Substitutions in a nanobody modelled against a Daldinia glutathione S-transferase

The nanobody covered a patch of Daldinia glutathione S-transferase formed by helices and adjoining loops, where hydrophobic side chains lay among histidines, threonines and glutamines. All structures and effects described here were computed, so each verdict came from a prediction and none from an assay.

Target sequence: MQPIKIYNGPHGQGPNPWKPIIIAEELGLPYEIVWIPYSEIKSEPYTSLNPNGRLPAMIDPNKNVTLWESGAIINYLITIYDKDLKLTYGDDRLEEKWQLQSWLMFQMSGQGPMFGQKIWFTHIHIEQNLQTAIDRYGNEAKRIMGVVNNSLHKQRQKRGLSDHDPVWLVGDKCTYADLSFVSWNTLLGTIFPGGSLDLEKEFPEYFRWHANMIKRPATKKVLEFREEEISGR

Starting nanobody sequence: QVQLVESGGGLVQAGGSLRLSCVVSGSSSIIFLSGWYRQAPGKQRELVAAINIKGNTNYVDSVKGRFTISKDNAKKTVYLQMNSLKPEDTADYFCNLRVVNLSGGEVWGQGTQVTVSS

This is the structural model for those sequences.
């Protein structure tokens, strides 16, 4: 099968292209990262692939499909290529199958945007000292982590799991819903600089959940490759 | 590890000019925001000028039209050109970077002294 093309920015710094890349690696799919300068994403030809002028976009030459939005790309990869249900549930677990979508949409509408706004106002915006904006997005980022942490704790209790057992957002295995949070989680030190977040103390289920995801061989491989790209190798 | 070294400070007469340099060394990281801050004796540290990854700049009102922040990515250097210096510009000047890494990142230099005599 031909490699699935996934567009990414230079140095791989933006977290969203890594969401579908993690899924492709976890599924053992052949993929190619197409590196594109940020100066080219707001105009043709790129805007024919992604009209919002952001990353990622995907081209699957095997199915003649072009797609944009990291969550839509994940849904596509799972629907078309996860026939063995490695990262999802089938129709015999219908409620759990659709609860995965709730968590994906929560990552897309909550985690990503609010973590991103916290980074923007803290580190990038030329008007520094907009403290009320910084506080708003920091508080919302922690609220979102609390939603995840509390849901994982309820799952641990419901399934009678010990503190040493992995726990997942839905059901009894790691899915695309869990993995969709990984790339943004890697930025928590940037989001909360200077020790302003003690993740293990404040959100212990979140901490363990992330640790369990990043040690998965395929996810680990992608994150190590990303780190090499960020360092300029 | 990212490290910053400032230079270009010194003693200058009012109306004179200085150019401060901040050389960035260590591991490469993406720099979101570069800034110059100053601290006069007995005063709080204040932002003087900033330049972000997009090239947008901001200046404190007291230096607008006199100071120019710039950067040279090839030399990994951030500059502050200070013209028409006044005695009230006398301070320690510090370079500050905001960087992206997994541990978060604000990095400060050790500072360079600027003294403007009347």

Residues were numbered sequentially along each chain, without an antibody numbering scheme. In the starting model, the binder's CDR1 lay against target His11, Gln13, Ile119, His123, Ile124 and Gln128. CDR2 met target Ile124 and Ile126, and CDR3 reached target Thr122, His123, Gln128, Thr186 and Thr190. Every substitution was made in the binder, and each mutant was built from and compared with the best design so far, called the reference.

The first mutant combined p.Asn52Met and p.Thr57Val in CDR2 and was predicted to bind the target worse. Asn52 had formed a hydrogen bond to the backbone of target Ile124 and rested against target Ile126, which Thr57 only grazed. The mutant could not be placed reliably on the target. Methionine lacks the amide of asparagine, so loss of that bond was a plausible cause, although the two substitutions were not separated.

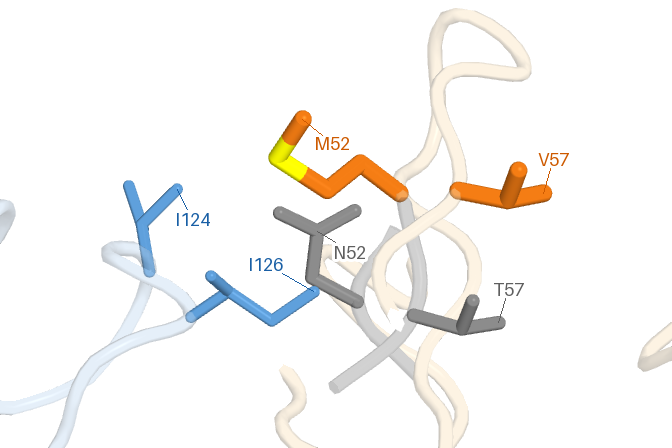
Substitutions p.Asn52Met and p.Thr57Val near target Ile124 and Ile126, with old side chains in gray, new ones in orange and target residues in blue. In every panel, a dashed line is a polar contact in that particular model; the discussion ignores those that don't recur across predictions.

With p.Leu33Pro in CDR1, the modelled grip on the target loosened. Leu33 had packed against target Gln128, whereas the proline mutant gave no dependable binding geometry. Proline has a shorter reach, restricts the backbone and removes its amide hydrogen, any of which could have disturbed this part of the loop.

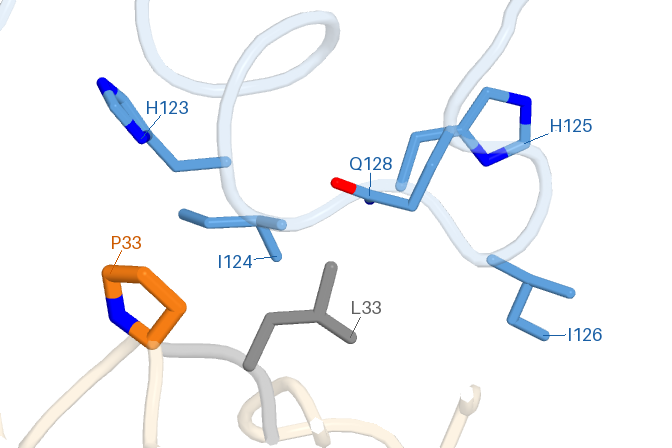
Substitution p.Leu33Pro beside target His123 to Ile126 and Gln128.

In CDR2, p.Ile51Phe was predicted to hinder binding. Ile51 had made only marginal contact with target Ile126, and the position of the mutant on the target was uncertain. So small a contact did not explain the loss, though the larger ring may have shifted the loop carrying the binder's Asn52.

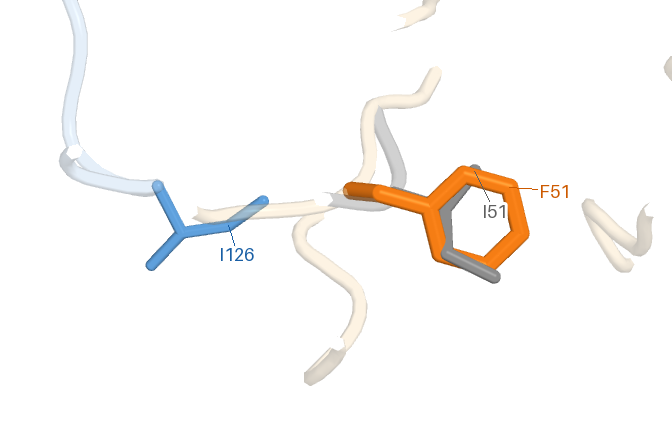
Substitution p.Ile51Phe near target Ile126, with the mutant laid onto the pose of the reference.

For p.Asn56Lys in CDR2 together with p.Ser103Thr in CDR3, the computed binding was essentially unaltered. Lys56 packed on target Ile126, which Asn56 had only brushed, and Thr103 added a faint contact with target Thr190 to the existing one with Gly189. Elsewhere, binder Ile30 lost its packing on target His11. These small changes may have offset one another, and the starting design remained the reference.

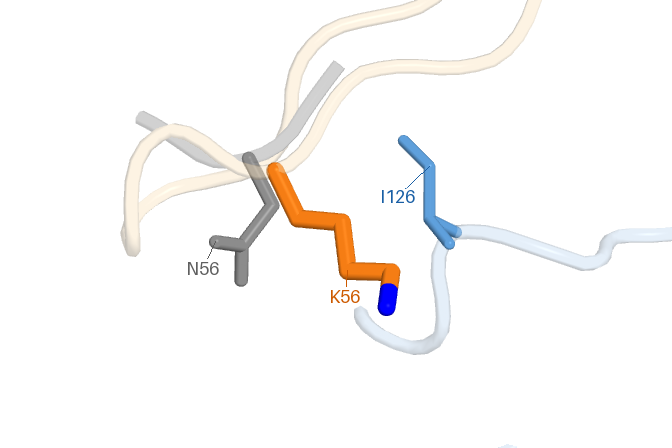
Substitution p.Asn56Lys next to target Ile126.

The CDR3 substitution p.Arg98Leu moved predicted binding downward. Arg98 had packed on target His123 and formed hydrogen bonds to target Gln128 and the backbone of target Thr122. No trustworthy pose emerged for the mutant. A leucine side chain can make neither bond, which suggested that hydrophobic packing alone was insufficient here.

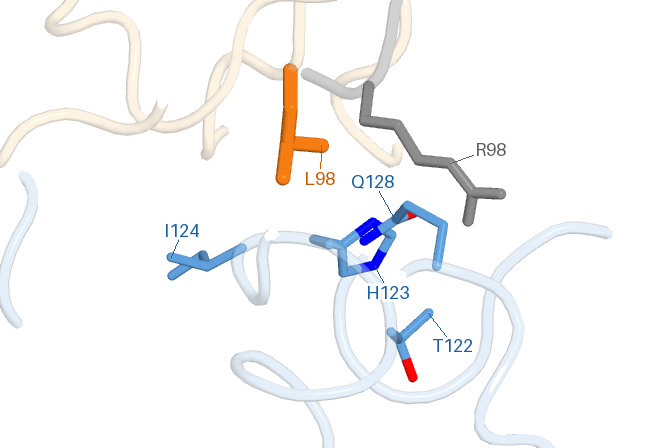
Substitution p.Arg98Leu among target Thr122, His123, Ile124 and Gln128.

The p.Leu33Arg mutant was predicted to bind the target far better. Where leucine had packed only on target Gln128, arginine packed on both His123 and Gln128 and formed hydrogen bonds to the backbone of target Thr122 and His125. Binder Arg98 lost its bond to target Gln128, while the binder's framework residue Tyr37 gained one. Backbone carbonyls near the end of a helix often lack partners, and a long side chain tipped with several hydrogen-bond donors probably suited this site for that reason. This mutant became the reference.

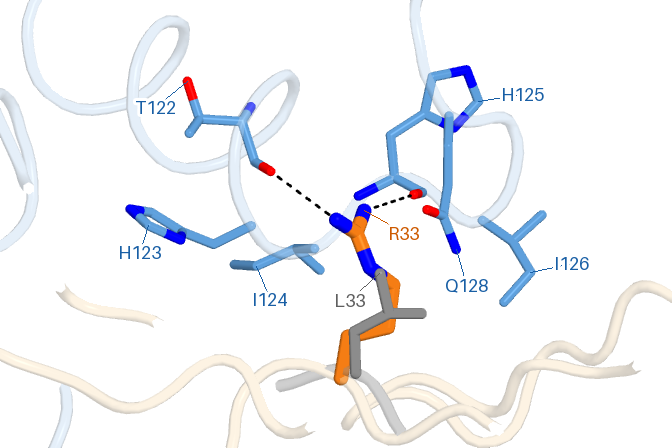
Substitution p.Leu33Arg against target Thr122 to Ile126 and Gln128.

When p.Ile30Asn in CDR1 was paired with p.Gly105Arg in CDR3, the modelled grip loosened greatly. In the new reference, Ile30 packed on target Gln13 and Ile230, and Gly105 lay just within reach of target His123 and Pro193. The mutant had no reliable placement. Either the loss of a hydrophobic side chain at 30 or the addition of a large charged one at 105 could have been responsible.

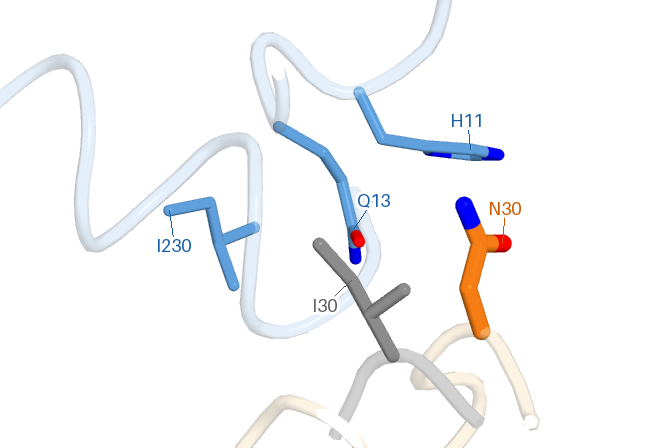
Substitution p.Ile30Asn near target His11, Gln13 and Ile230.

On its own, p.Asn52Tyr was predicted to hinder binding severely. The bond from Asn52 to the backbone of target Ile124 and its packing on target Ile126 gave way to an uncertain pose. Tyrosine can donate a hydrogen bond, but only from the far end of a bulky ring. Taken with the earlier methionine mutant, this suggested that the site needed a short polar side chain.

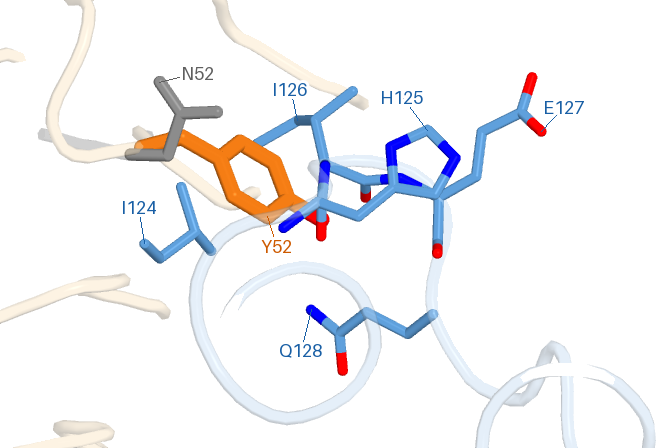
Substitution p.Asn52Tyr beside target Ile124 to Gln128, with the mutant laid onto the pose of the reference.

Weaker binding was computed for p.Gly105Glu. Glycine had lightly touched target His123 and Pro193, and glutamate kept no consistent contact with the target. Because both a positive and a negative residue at 105 had now appeared in poorer mutants, the small size or backbone freedom of glycine seemed a likelier explanation than the sign of the charge.

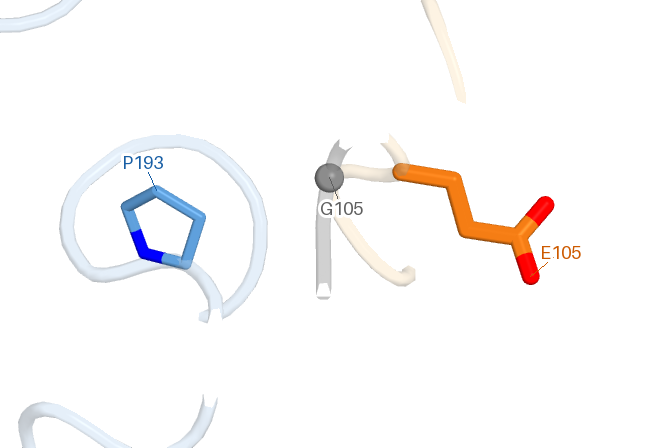
Substitution p.Gly105Glu near target Pro193.

For p.Asn101Tyr in CDR3, the predicted direction of binding was downward. Asn101 had used its backbone to form a hydrogen bond with target Thr190. Tyr101 instead packed on target Ile230, and the bond to Thr190 passed to the backbone of binder Val100. The loop appeared to have shifted to accommodate the ring, at a cost that the new packing did not repay.

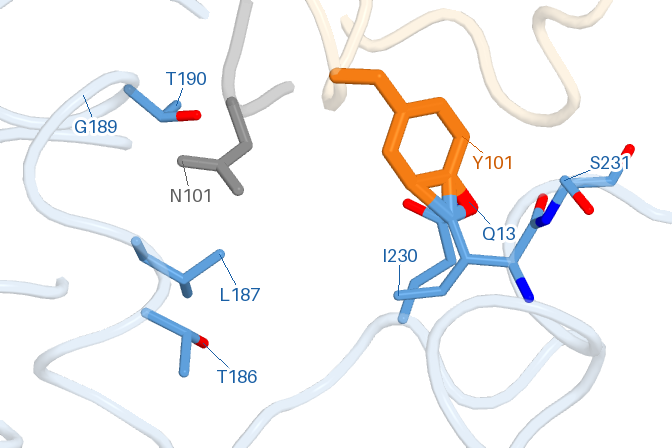
Substitution p.Asn101Tyr among target Gln13, Thr186, Leu187, Gly189, Thr190, Ile230 and Ser231.

The p.Asn101Gly mutant was predicted to bind about as well as the reference. Glycine kept the same backbone hydrogen bond to target Thr190. The asparagine side chain therefore seemed dispensable, consistent with a contact that depended on the path of the main chain. The substitution was not carried forward.

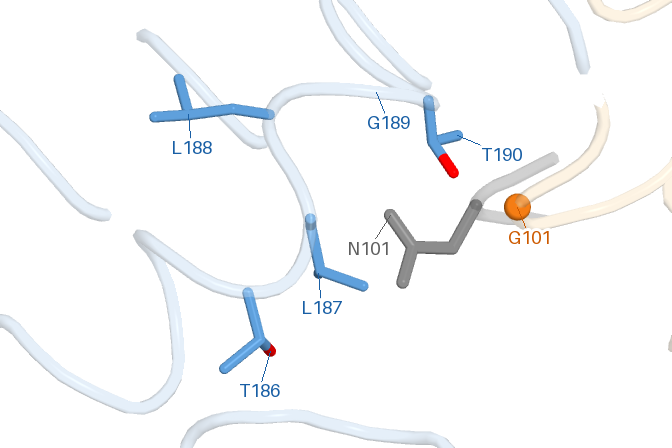
Substitution p.Asn101Gly beside target Thr186 to Thr190.

With p.Leu102Ser, the modelled grip neither tightened nor loosened appreciably. Both leucine and serine made only glancing contact with target Gly189. Exchanging a large hydrophobic side chain for a small polar one probably mattered little because this CDR3 position lay at the rim of the interface. The reference kept Leu102.

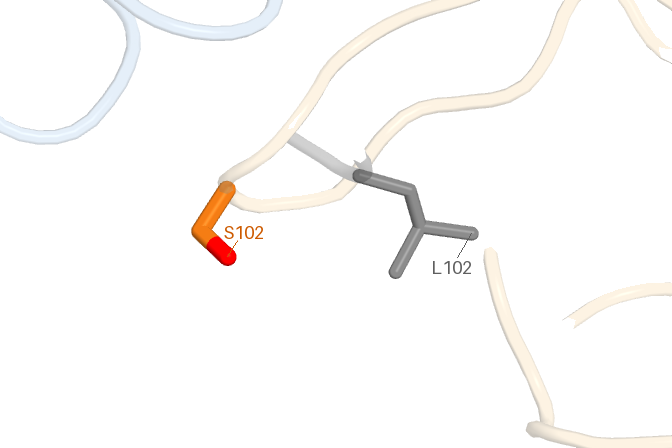
Substitution p.Leu102Ser, with no target residue close enough to be drawn.

Together, p.Ile53Gln and p.Thr57Gln in CDR2 were predicted to hinder binding. Ile53 had grazed target Gln13 and Ile124, whereas Gln53 packed on Ile124 alone. Position 57 stayed in slight contact with target Ile126. These contacts did not account for the decline, and neither substitution was tested alone.

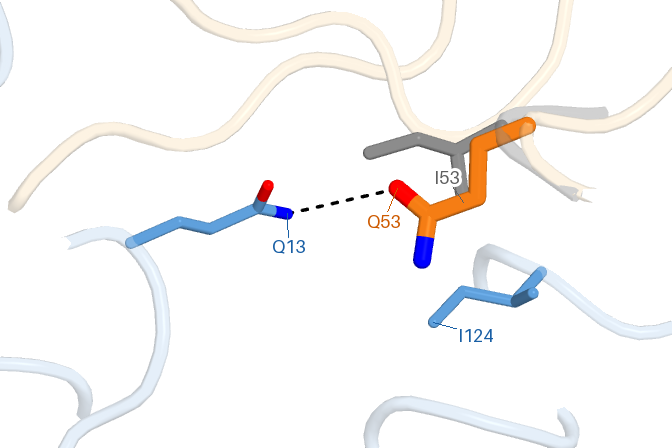
Substitution p.Ile53Gln near target Gln13 and Ile124.

The combination of p.Ile30Phe and p.Gly104Arg gave weaker computed binding. Phe30 kept the packing on target Gln13 but not that on Ile230. In CDR3, Arg104 touched target Pro193 and Gly194 as lightly as glycine had, and binder Ser103 gained a backbone-to-backbone hydrogen bond with Gly194. The ring may have fitted poorly at 30, but the contacts did not establish which substitution caused the loss.

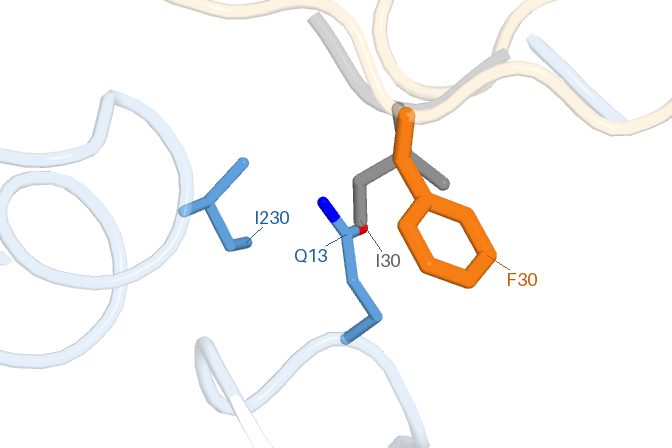
Substitution p.Ile30Phe near target Gln13 and Ile230.

The pair p.Ile30Leu and p.Arg98His moved predicted binding upward. Leu30 packed on target Gln13 and, like Phe30, gave up Ile230, so that contact was evidently not essential. Arg98, which in the reference only packed on target His123, was replaced by a histidine that both packed on it and formed a hydrogen bond to it. With binder Arg33 already engaging the target backbone, a shorter polar ring may have suited position 98, although the gain could not be assigned to either substitution. Both were carried into the new reference.

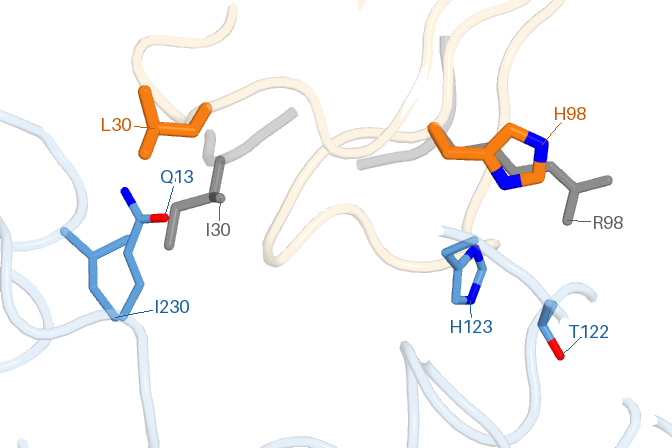
Substitutions p.Arg98His and p.Ile30Leu with target Gln13, Thr122, His123 and Ile230.

The mutant carrying p.Phe32Leu in CDR1 and p.Gly104Arg was predicted to bind the target about the same. Phe32 had packed on target Ile119, His123 and Ile124, and the smaller leucine retained the last two. Arg104 skimmed target Pro193 and Gly194, where glycine had skimmed Gly189 and Pro193. Unless the effects cancelled, an aliphatic side chain was adequate at 32 and arginine was tolerated at 104. Neither was retained.

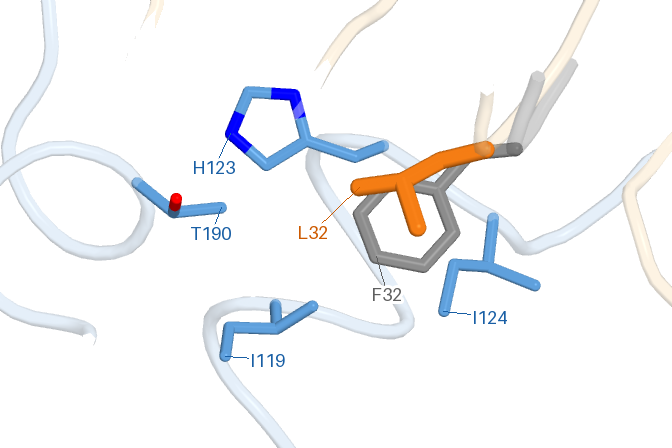
Substitution p.Phe32Leu among target Ile119, His123, Ile124 and Thr190.

With p.Val99Ile in CDR3, the modelled grip was effectively unchanged. Neither residue made sustained contact with the target, so one extra carbon presumably had little to act on. The reference was kept.

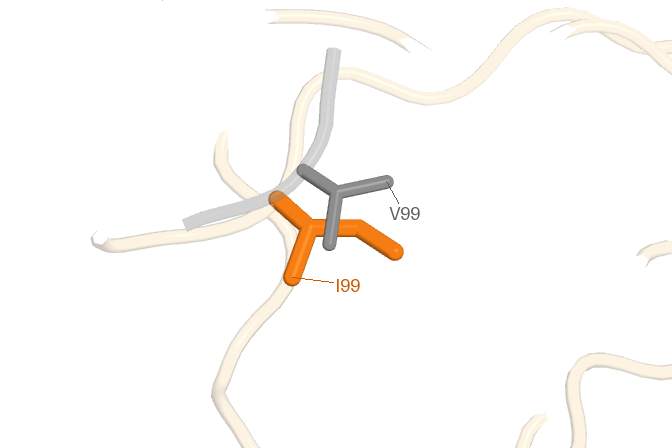
Substitution p.Val99Ile, with no target residue near enough to be shown.

The best design overall carried p.Ile30Leu, p.Leu33Arg and p.Arg98His. It was predicted to bind far better than the starting nanobody, although its modelled interface was only moderately certain.

Final nanobody sequence: QVQLVESGGGLVQAGGSLRLSCVVSGSSSLIFRSGWYRQAPGKQRELVAAINIKGNTNYVDSVKGRFTISKDNAKKTVYLQMNSLKPEDTADYFCNLHVVNLSGGEVWGQGTQVTVSS

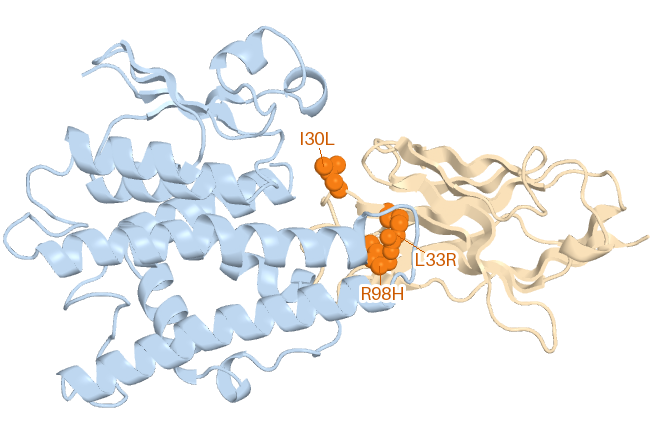
The final complex, with the target in pale blue, the binder in pale orange and side chains that differ from the start as orange spheres.

Overall, the predictions favored a binder that combined hydrogen bonds and packing along target Thr122 to Gln128. The clearest preferences were for arginine at binder position 33, reaching the backbone of target Thr122 and His125, and for a compact asparagine at 52, bonded to the backbone of target Ile124. Position 98 appeared to suit a polar residue able to pack on target His123, with histidine in the best design. Hydrophobic side chains served at 32, against target His123 and Ile124, and at 30, where an aliphatic residue met target Gln13. In the final model these were supported by binder Tyr37 and Leu47 at target Gln128, Asn56 and Asn58 at target Ile126, Lys54 at target Trp120, and Ser28 at target Ser231.

The changes tried at binder positions 56, 99, 102 and 103 offered no predicted advantage. The predictions argued against proline at 33, aromatic bulk at 51, 52 or 101, leucine at 98 (tested only in the starting design), and replacing Gly105 with a large charged residue.